Target, a thioesterase domain-containing protein from Hyphomonadaceae (possibly one domain of it): MTATATLQADEKLALDLMAAIRTAAETLCVPSHVDLVSVTVDVSARIEDASKASFESRIDRRTRTILFAGGSATVNGTIVMTATAVYSIRPA

Starting design, an 86-residue minibinder: PVFDFNGLSFRAINFEFWKSLSPEERELLREHYQEQFGEDFELEFDEDEGTIAIRLRADEDDEVRVFVFRYGDDDRFFLLIFRVRR

Folding the sequences together gives this model.
């Protein structure tokens, strides 16, 4: 385990990516709400300057009750992180 | 965010969600995790207890960190699985 009281750079970037994905998920599912069930984050390159990351999000599949979503973080044209998320869909 | 490692059992956080899924939705969810983790990851669904237990086997080239976050007034948790692929 590498977690500490202070978040590592990859952990901080993951939270930002998760926020971008959640925004897309919430927007798609209005007026329903989404609740996060799980996120898998894959770090594919060393993250030297997370402040320059750009984020992409996508919706992969929606059922009545489940939303499958994901996204990526890119630094200097290279994907450094990808995430795959599962949300539950809760009626308004 | 708050990090909590006592969540290797998710009995309380996924029971109502799991119960709300159709058989097709349960299969989609199972396929989702199996595709991601295959032999390195195993989800145990206990329908009688309504829990999900997680077993992780790290590849020698991978680093896996698992975080469980508590949120909401109903003791809901979500699972964050963090893999460093090198």

The binder's fifth strand pairs, backbone to backbone, with target Val37 to Val43, beside a target helix bearing Asp10, Glu11, Ala14 and Met18. The binder's helices cover the target's sheet around Phe68 and Val86 and its loop at Thr63 to Thr65. All structures and binding changes here are computed predictions, not observations.

Each variant is made from the working design, the best so far, and compared with it. Residues belong to the binder unless marked as the target's.

## Variant 1

Problem: Tyr33 and Gln36 in helix 2 hydrogen-bond to target Ser38 and Thr40, Arg65 pairs with target Asp10 and Glu11, and Val84 touches target Val43. What does Y33R/Q36H/R65Y/V84L do?

Solution: It is predicted to impair binding severely, and no reliable complex emerges. Disturbing several polar contacts at once is a plausible cause.

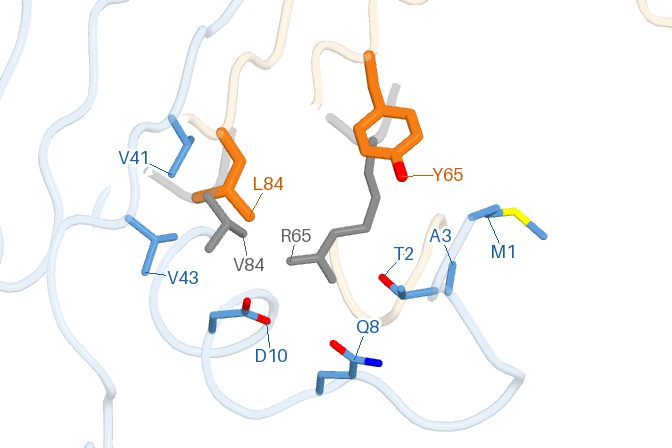
R65Y/V84L overlaid on the earlier pose near target Gln8, Asp10 and Val43, with old side chains gray, new ones orange and target residues blue. In every panel, a dashed line is a polar contact in that particular model; a bond that most other predictions lack is treated as absent in the text.

## Variant 2

Problem: In helix 1, Phe17 rests on target Val37, Thr65 and Ser88, and Ser20 grazes target Thr65. Gln36 and Arg85 bond to target Thr40 and Asp42. How does F17S/S20N/Q36T/R85Y fare?

Solution: The variant is less likely to bind, by the model. Ser17 and Tyr85 hydrogen-bond to target Ser88 and Asp42, which apparently cannot repay the lost aromatic packing, salt bridge and Gln36 hydrogen bond.

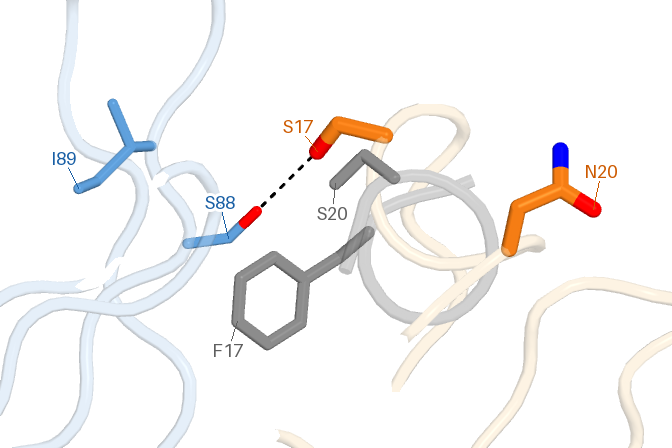
F17S/S20N near target Ser88 and Ile89, with the old binder overlaid on the new pose.

## Variant 3

Problem: Leu79, Leu80 and Ile81 line the pairing strand, touching target Ser38, Met18, Val39 and Thr40; Thr51 has no stable contact. What follows from T51E/L79S/L80I/I81V?

Solution: This set is predicted to improve binding and becomes the working design. The backbone pairing survives, and Ile80 and Val81 keep their predecessors' contacts. No contact is gained, but these β-branched residues may favor the strand conformation.

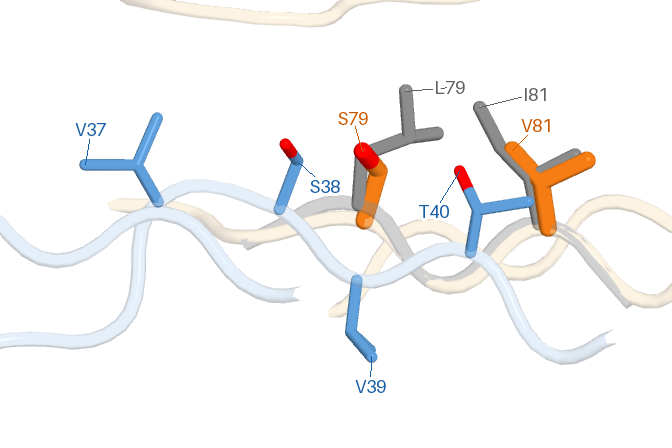
I81V/L79S opposite target Val37 to Thr40.

## Variant 4

Problem: Phe82 lies against target Glu11, Ala14 and Val41. Ser20 and Phe37 only brush the target, and Phe41 makes no lasting contact. What about S20N/F37L/F41A/F82L?

Solution: The model rates it less likely to bind. Leu82 touches target Val41 and Val43 but misses the target helix, and Gln36 loses its hydrogen bond. Leucine may be too small to span strand and helix.

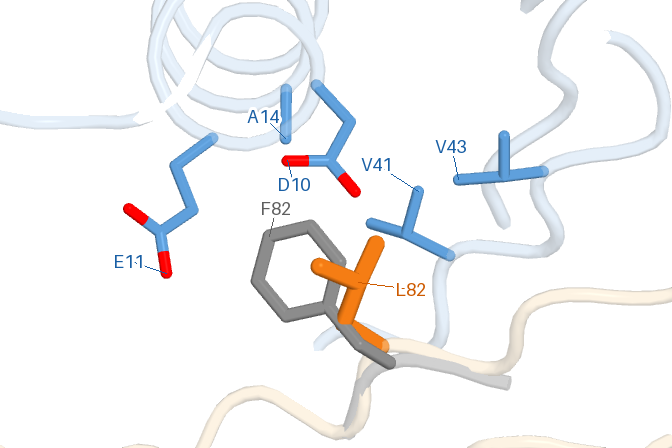
F82L among target Glu11, Ala14, Val41 and Val43.

## Variant 5

Problem: Tyr33 hydrogen-bonds to target Ser38, and Ser79's backbone pairs with target Val37 and Val39. What is the effect of Y33E/S79A?

Solution: Binding is predicted to be greatly impaired, with no dependable placement of the binder. Since alanine can make the same backbone bonds, the likelier cause is a charge replacing an aromatic ring over the sheet.

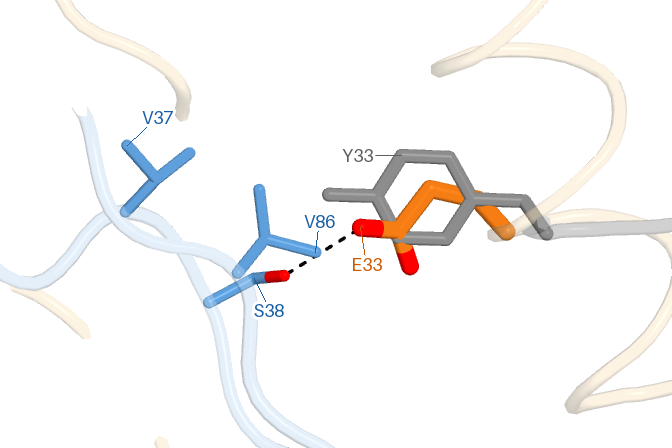
Y33E beside target Val37, Ser38 and Val86.

## Variant 6

Problem: The loop residue Leu21 touches target Thr65 and Ile66. Arg83 pairs with the target strand and forms a salt bridge to target Asp42. How does L21V/R83W compare?

Solution: It is predicted to impair binding. Val21 hardly reaches the target. Trp83 trades its backbone bonds and salt bridge for the patch around target Ala14, while Arg65 loses its salt bridges. The bulky ring may pull the strand out of register.

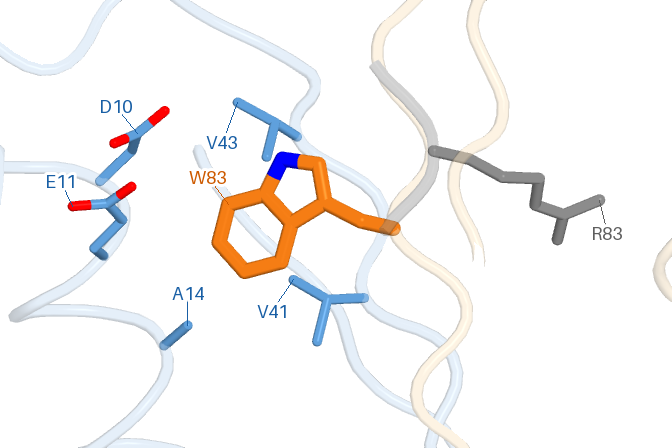
R83W near target Asp10, Glu11 and Ala14, with the old binder overlaid on the new pose.

## Variant 7

Problem: Leu28 sits against target Arg61 and Phe68, and Phe78 against target Leu36 and Val37. What happens with L28V/F78W?

Solution: By the model, binding becomes far less likely. Both positions keep their partners, but Ser79 loses its backbone pairing. Perhaps the larger tryptophan pries up that end of the strand.

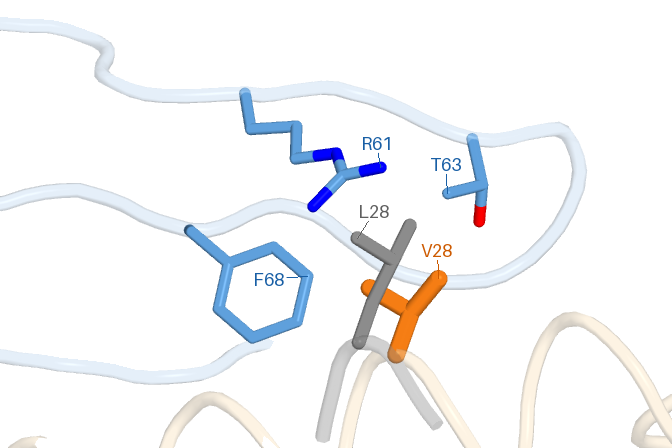
L28V with target Arg61, Thr63 and Phe68.

## Variant 8

Problem: His32 covers target Phe68, Thr84 and Val86, while Tyr33, Phe78 and Ser79 engage target Leu36 to Val39. What does H32Y/Y33F/F78Y/S79P do?

Solution: A large impairment of binding is predicted, and the geometry is uncertain. Proline lacks the backbone NH used in strand pairing, and phenylalanine lacks tyrosine's hydrogen-bonding hydroxyl; either could contribute.

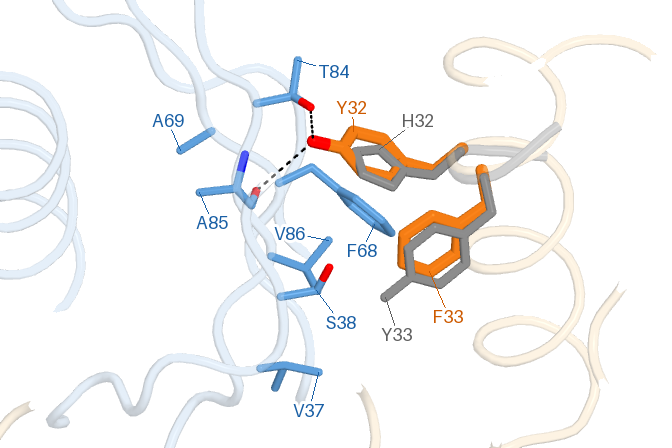
H32Y/Y33F near target Ser38, Phe68, Thr84 and Val86.

## Variant 9

Problem: Along helix 2, Glu25 hydrogen-bonds to the target loop, Leu28 and Leu29 meet target Phe68, and Gln36 bonds to target Thr40. How does E25F/L28F/L29I/Q36N fare?

Solution: The variant is far less likely to bind, by the model, which cannot place it reliably. Phe25 cannot reproduce the carboxylate's hydrogen bonds, and the reshaped helix face may fit poorly.

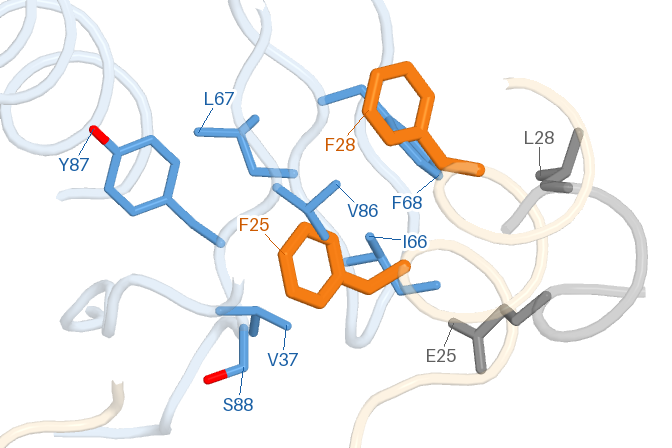
E25F/L28F overlaid on the earlier pose near target Ile66, Phe68 and Val86.

## Variant 10

Problem: Ser79 and Val81 pair with target Val37, Val39 and Val41, and Ile80 touches target Met18 and Val39. What comes of S79D/I80L/V81I?

Solution: It is predicted to impair binding sharply. Of those pairings, only the one to target Val41 remains. Leu80 and Ile81 were compatible with pairing in the starting design, so suspicion falls on Asp79, a charged residue and poor strand former.

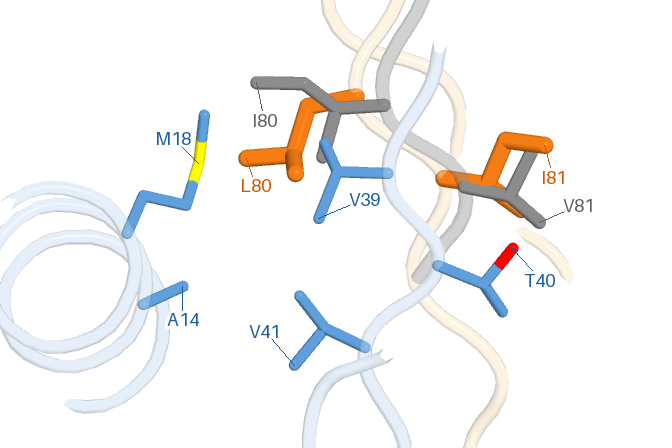
I80L/V81I beside target Met18, Val39, Thr40 and Val41.

## Variant 11

Problem: Leu29 contacts target Phe68 and Val86, while Arg65 and Arg83 form salt bridges with target Asp10, Glu11 and Asp42. What about L29Y/R65S/R83N?

Solution: The model finds binding much less likely and yields no trustworthy complex. Removing positive charges that face acidic residues probably hurts, and Tyr29 may crowd the sheet.

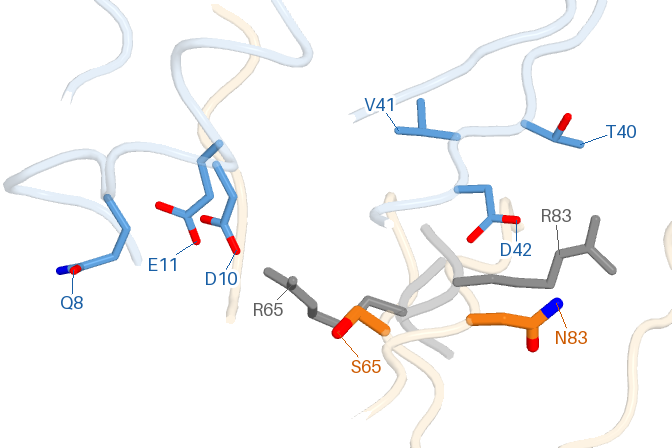
R83N/R65S with target Asp10, Glu11 and Asp42.

## Variant 12

Problem: Gln36 hydrogen-bonds to target Thr40, Val81 leans on the same residue, and Val84 meets target Val43. What does Q36T/V81S/V84L change?

Solution: Binding is predicted to be strongly impaired. Thr36 touches target Thr40 without a hydrogen bond, Ser81 keeps only its backbone bonds, and Ser79 unpairs from target Val37. A looser hold around target Thr40 may unsettle the strand.

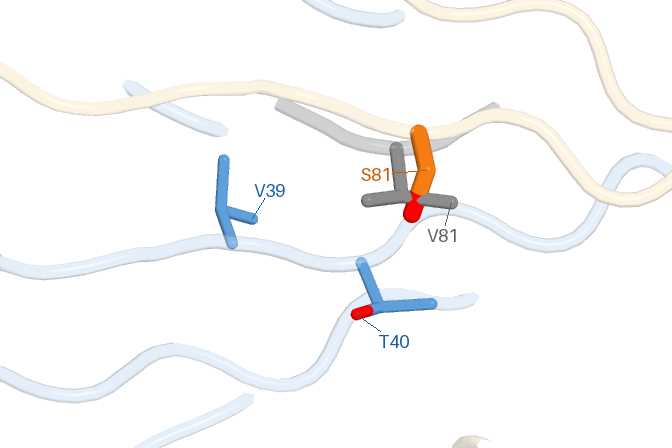
V81S opposite target Val39 and Thr40.

## Variant 13

Problem: Glu25 bonds to the target loop, Phe82 covers target Ala14 and its neighbors, and Arg85 pairs with target Asp42. How does E25W/F82N/R85Y compare?

Solution: It is far less likely to bind, by the model, and has no well-defined pose. Giving up a polar anchor, a hydrophobic contact and a charge together is probably too much.

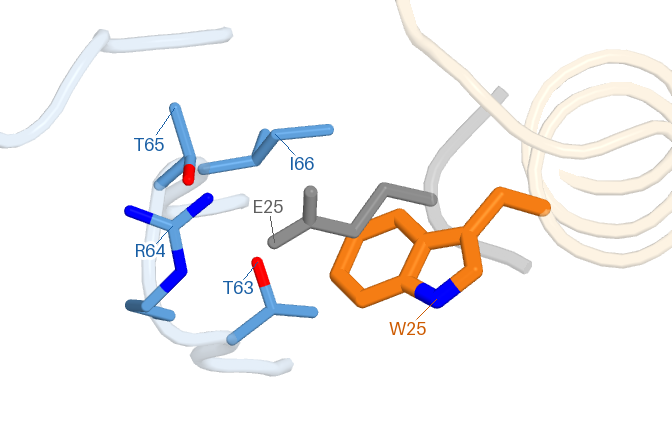
E25W overlaid on the earlier pose beside target Thr63 to Ile66.

## Variant 14

Problem: Leu56 in strand 3 has no stable target contact, and Phe67 in strand 4 grazes target Glu11. What is the effect of L56F/F67Y?

Solution: The pair is predicted to improve binding and joins the working design. Tyr67 hydrogen-bonds to target Glu11, and Phe82 gains contact with target Asp10. The added hydroxyl is a natural explanation, though Phe56 may help within the binder's fold.

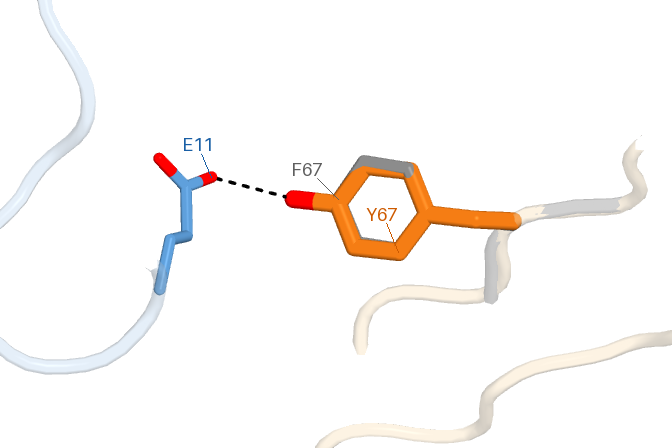
F67Y beside target Glu11.

## Variant 15

Problem: Ser20 brushes target Thr65, Phe77 brushes target Leu36 and Val37, and the loop residue Tyr71 has no lasting contact. What follows from S20N/Y71R/F77V?

Solution: By the model, this variant is less likely to bind. Asn20 adds a backbone hydrogen bond to target Arg64, Arg71 finds no partner, and Val77 stays marginal. The contacts do not explain the decline.

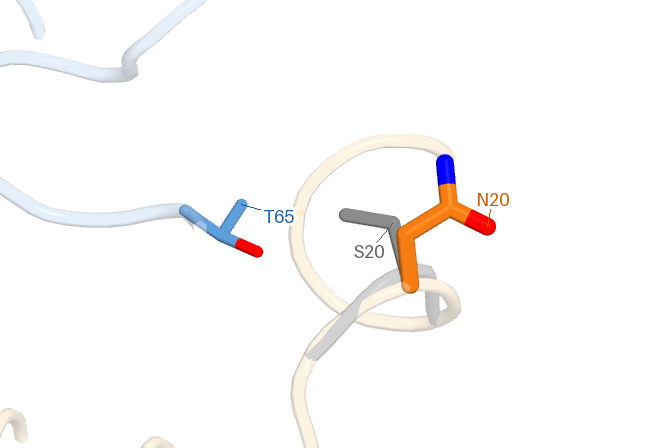
S20N near target Thr65.

## Variant 16

Problem: Leu21 rests on target Thr65 and Ile66, and Tyr33 bonds to target Ser38. What happens with L21G/Y33P?

Solution: These mutations are predicted to impair binding heavily, leaving no convincing arrangement of the chains. Glycine removes a packing side chain, and proline probably distorts helix 2 besides sacrificing the hydrogen bond.

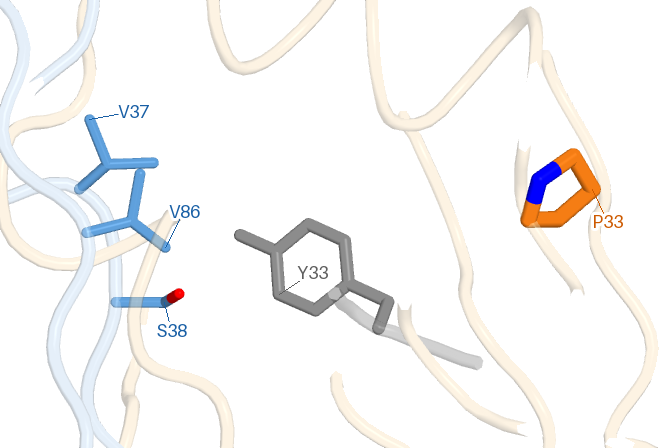
Y33P overlaid on the earlier pose near target Val37, Ser38 and Val86.

## Variant 17

Problem: Glu25 hydrogen-bonds to target Thr63, Thr65 and the loop backbone, and Arg83 pairs with target Asp42. How does E25M/R83I fare?

Solution: The model makes binding less likely. Met25 merely touches target Thr63, and Ile83 keeps the backbone pairing without the salt bridge. Nonpolar side chains seem poor substitutes opposite these polar partners.

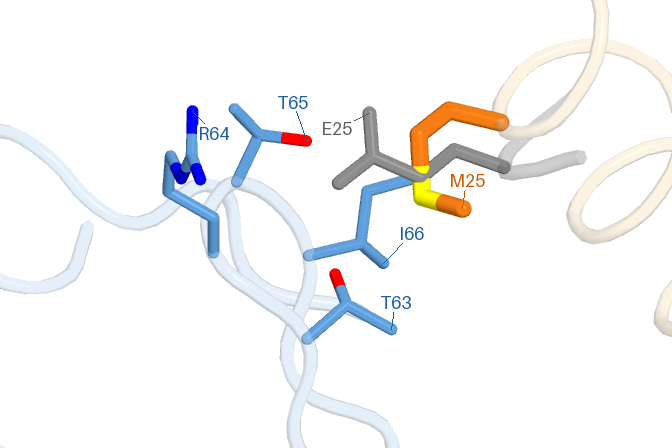
E25M beside target Thr63 to Ile66.

## Variant 18

Problem: Tyr33, Gln36 and Tyr67 hydrogen-bond to target Ser38, Thr40 and Glu11, and Ile80 touches target Met18 and Val39. What does Y33K/Q36N/Y67F/I80K do?

Solution: It is predicted to impair binding greatly. The binder shifts, those hydrogen bonds vanish, and neither lysine holds a target contact. The cost of burying charges may drive the shift.

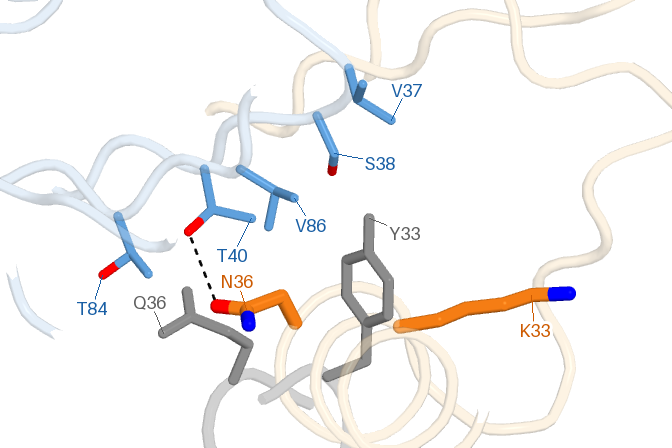
Q36N/Y33K near target Ser38, Thr40 and Thr84.

## Variant 19

Problem: Arg11 in strand 1 and Phe41 in a loop lack stable target contacts, and Phe77 skims target Leu36 and Val37. What comes of R11M/F41A/F77V?

Solution: The variant is more likely to bind, by the model, and becomes the working design. Met11 grazes target Ser38, and Ile13, Phe17 and Val81 gain contacts with target Val37, Ile66 and Thr40, although Arg85 loses its salt bridge. The effect may be indirect. F41A and F77V also appeared in rejected variants, which hints at R11M without isolating it.

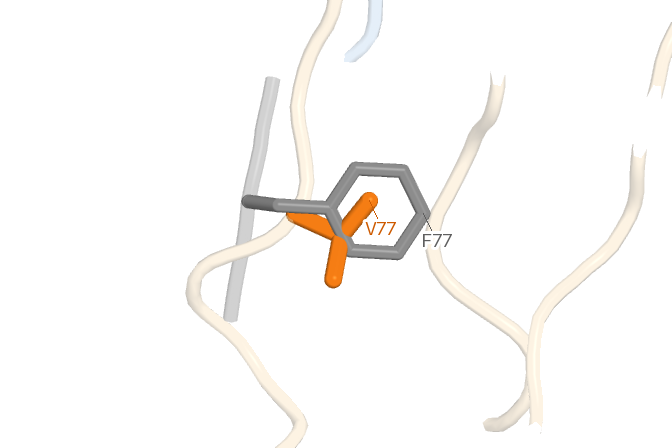
F77V, with no target residue near enough to draw.

## The resulting design

The best design combines variants 3, 14 and 19, and by the model it is far more likely to bind than the starting design, with a confidently predicted interface.

Final sequence: PVFDFNGLSFMAINFEFWKSLSPEERELLREHYQEQFGEDAELEFDEDEGEIAIRFRADEDDEVRVYVFRYGDDDRVFSIVFRVRR

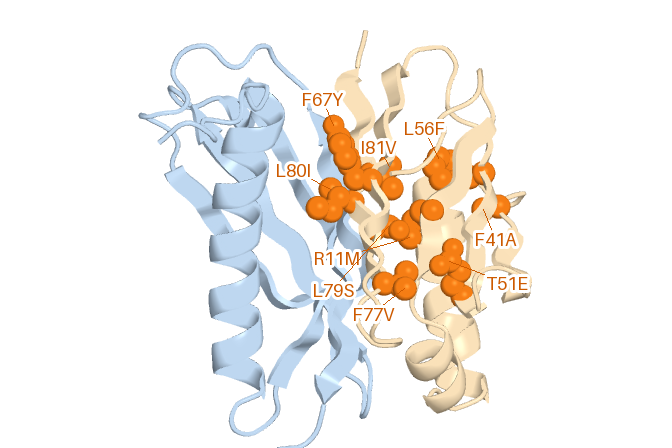
The final complex, with the target pale blue, the binder pale orange and side chains that differ from the start as orange spheres.

Because mutations always came in groups, preferences at single positions are inferences. The predictions favor a strand at positions 79 to 85 that pairs with target Val37 to Val43, with small Ser79 and β-branched Ile80 and Val81. Phe78, Ile80, Phe82 and Val84 supply hydrophobic packing. The target's acidic Asp10, Glu11 and Asp42 are well served by Arg65, Arg83 and the hydroxyl of Tyr67.

On the helical side, the predictions favor Phe17, Leu21, Leu28, Leu29 and His32 covering the target's sheet and loop, Glu25 accepting hydrogen bonds from that loop, and Tyr33 and Gln36 reaching target Ser38 and Thr40. Every variant replacing Tyr33 is predicted to bind far worse. The predictions also disfavor proline in the pairing strand or helix 2, charge at 79 or 80, tryptophan at 78 or 83, smaller residues at 21 or 82, and nonpolar replacements for Glu25.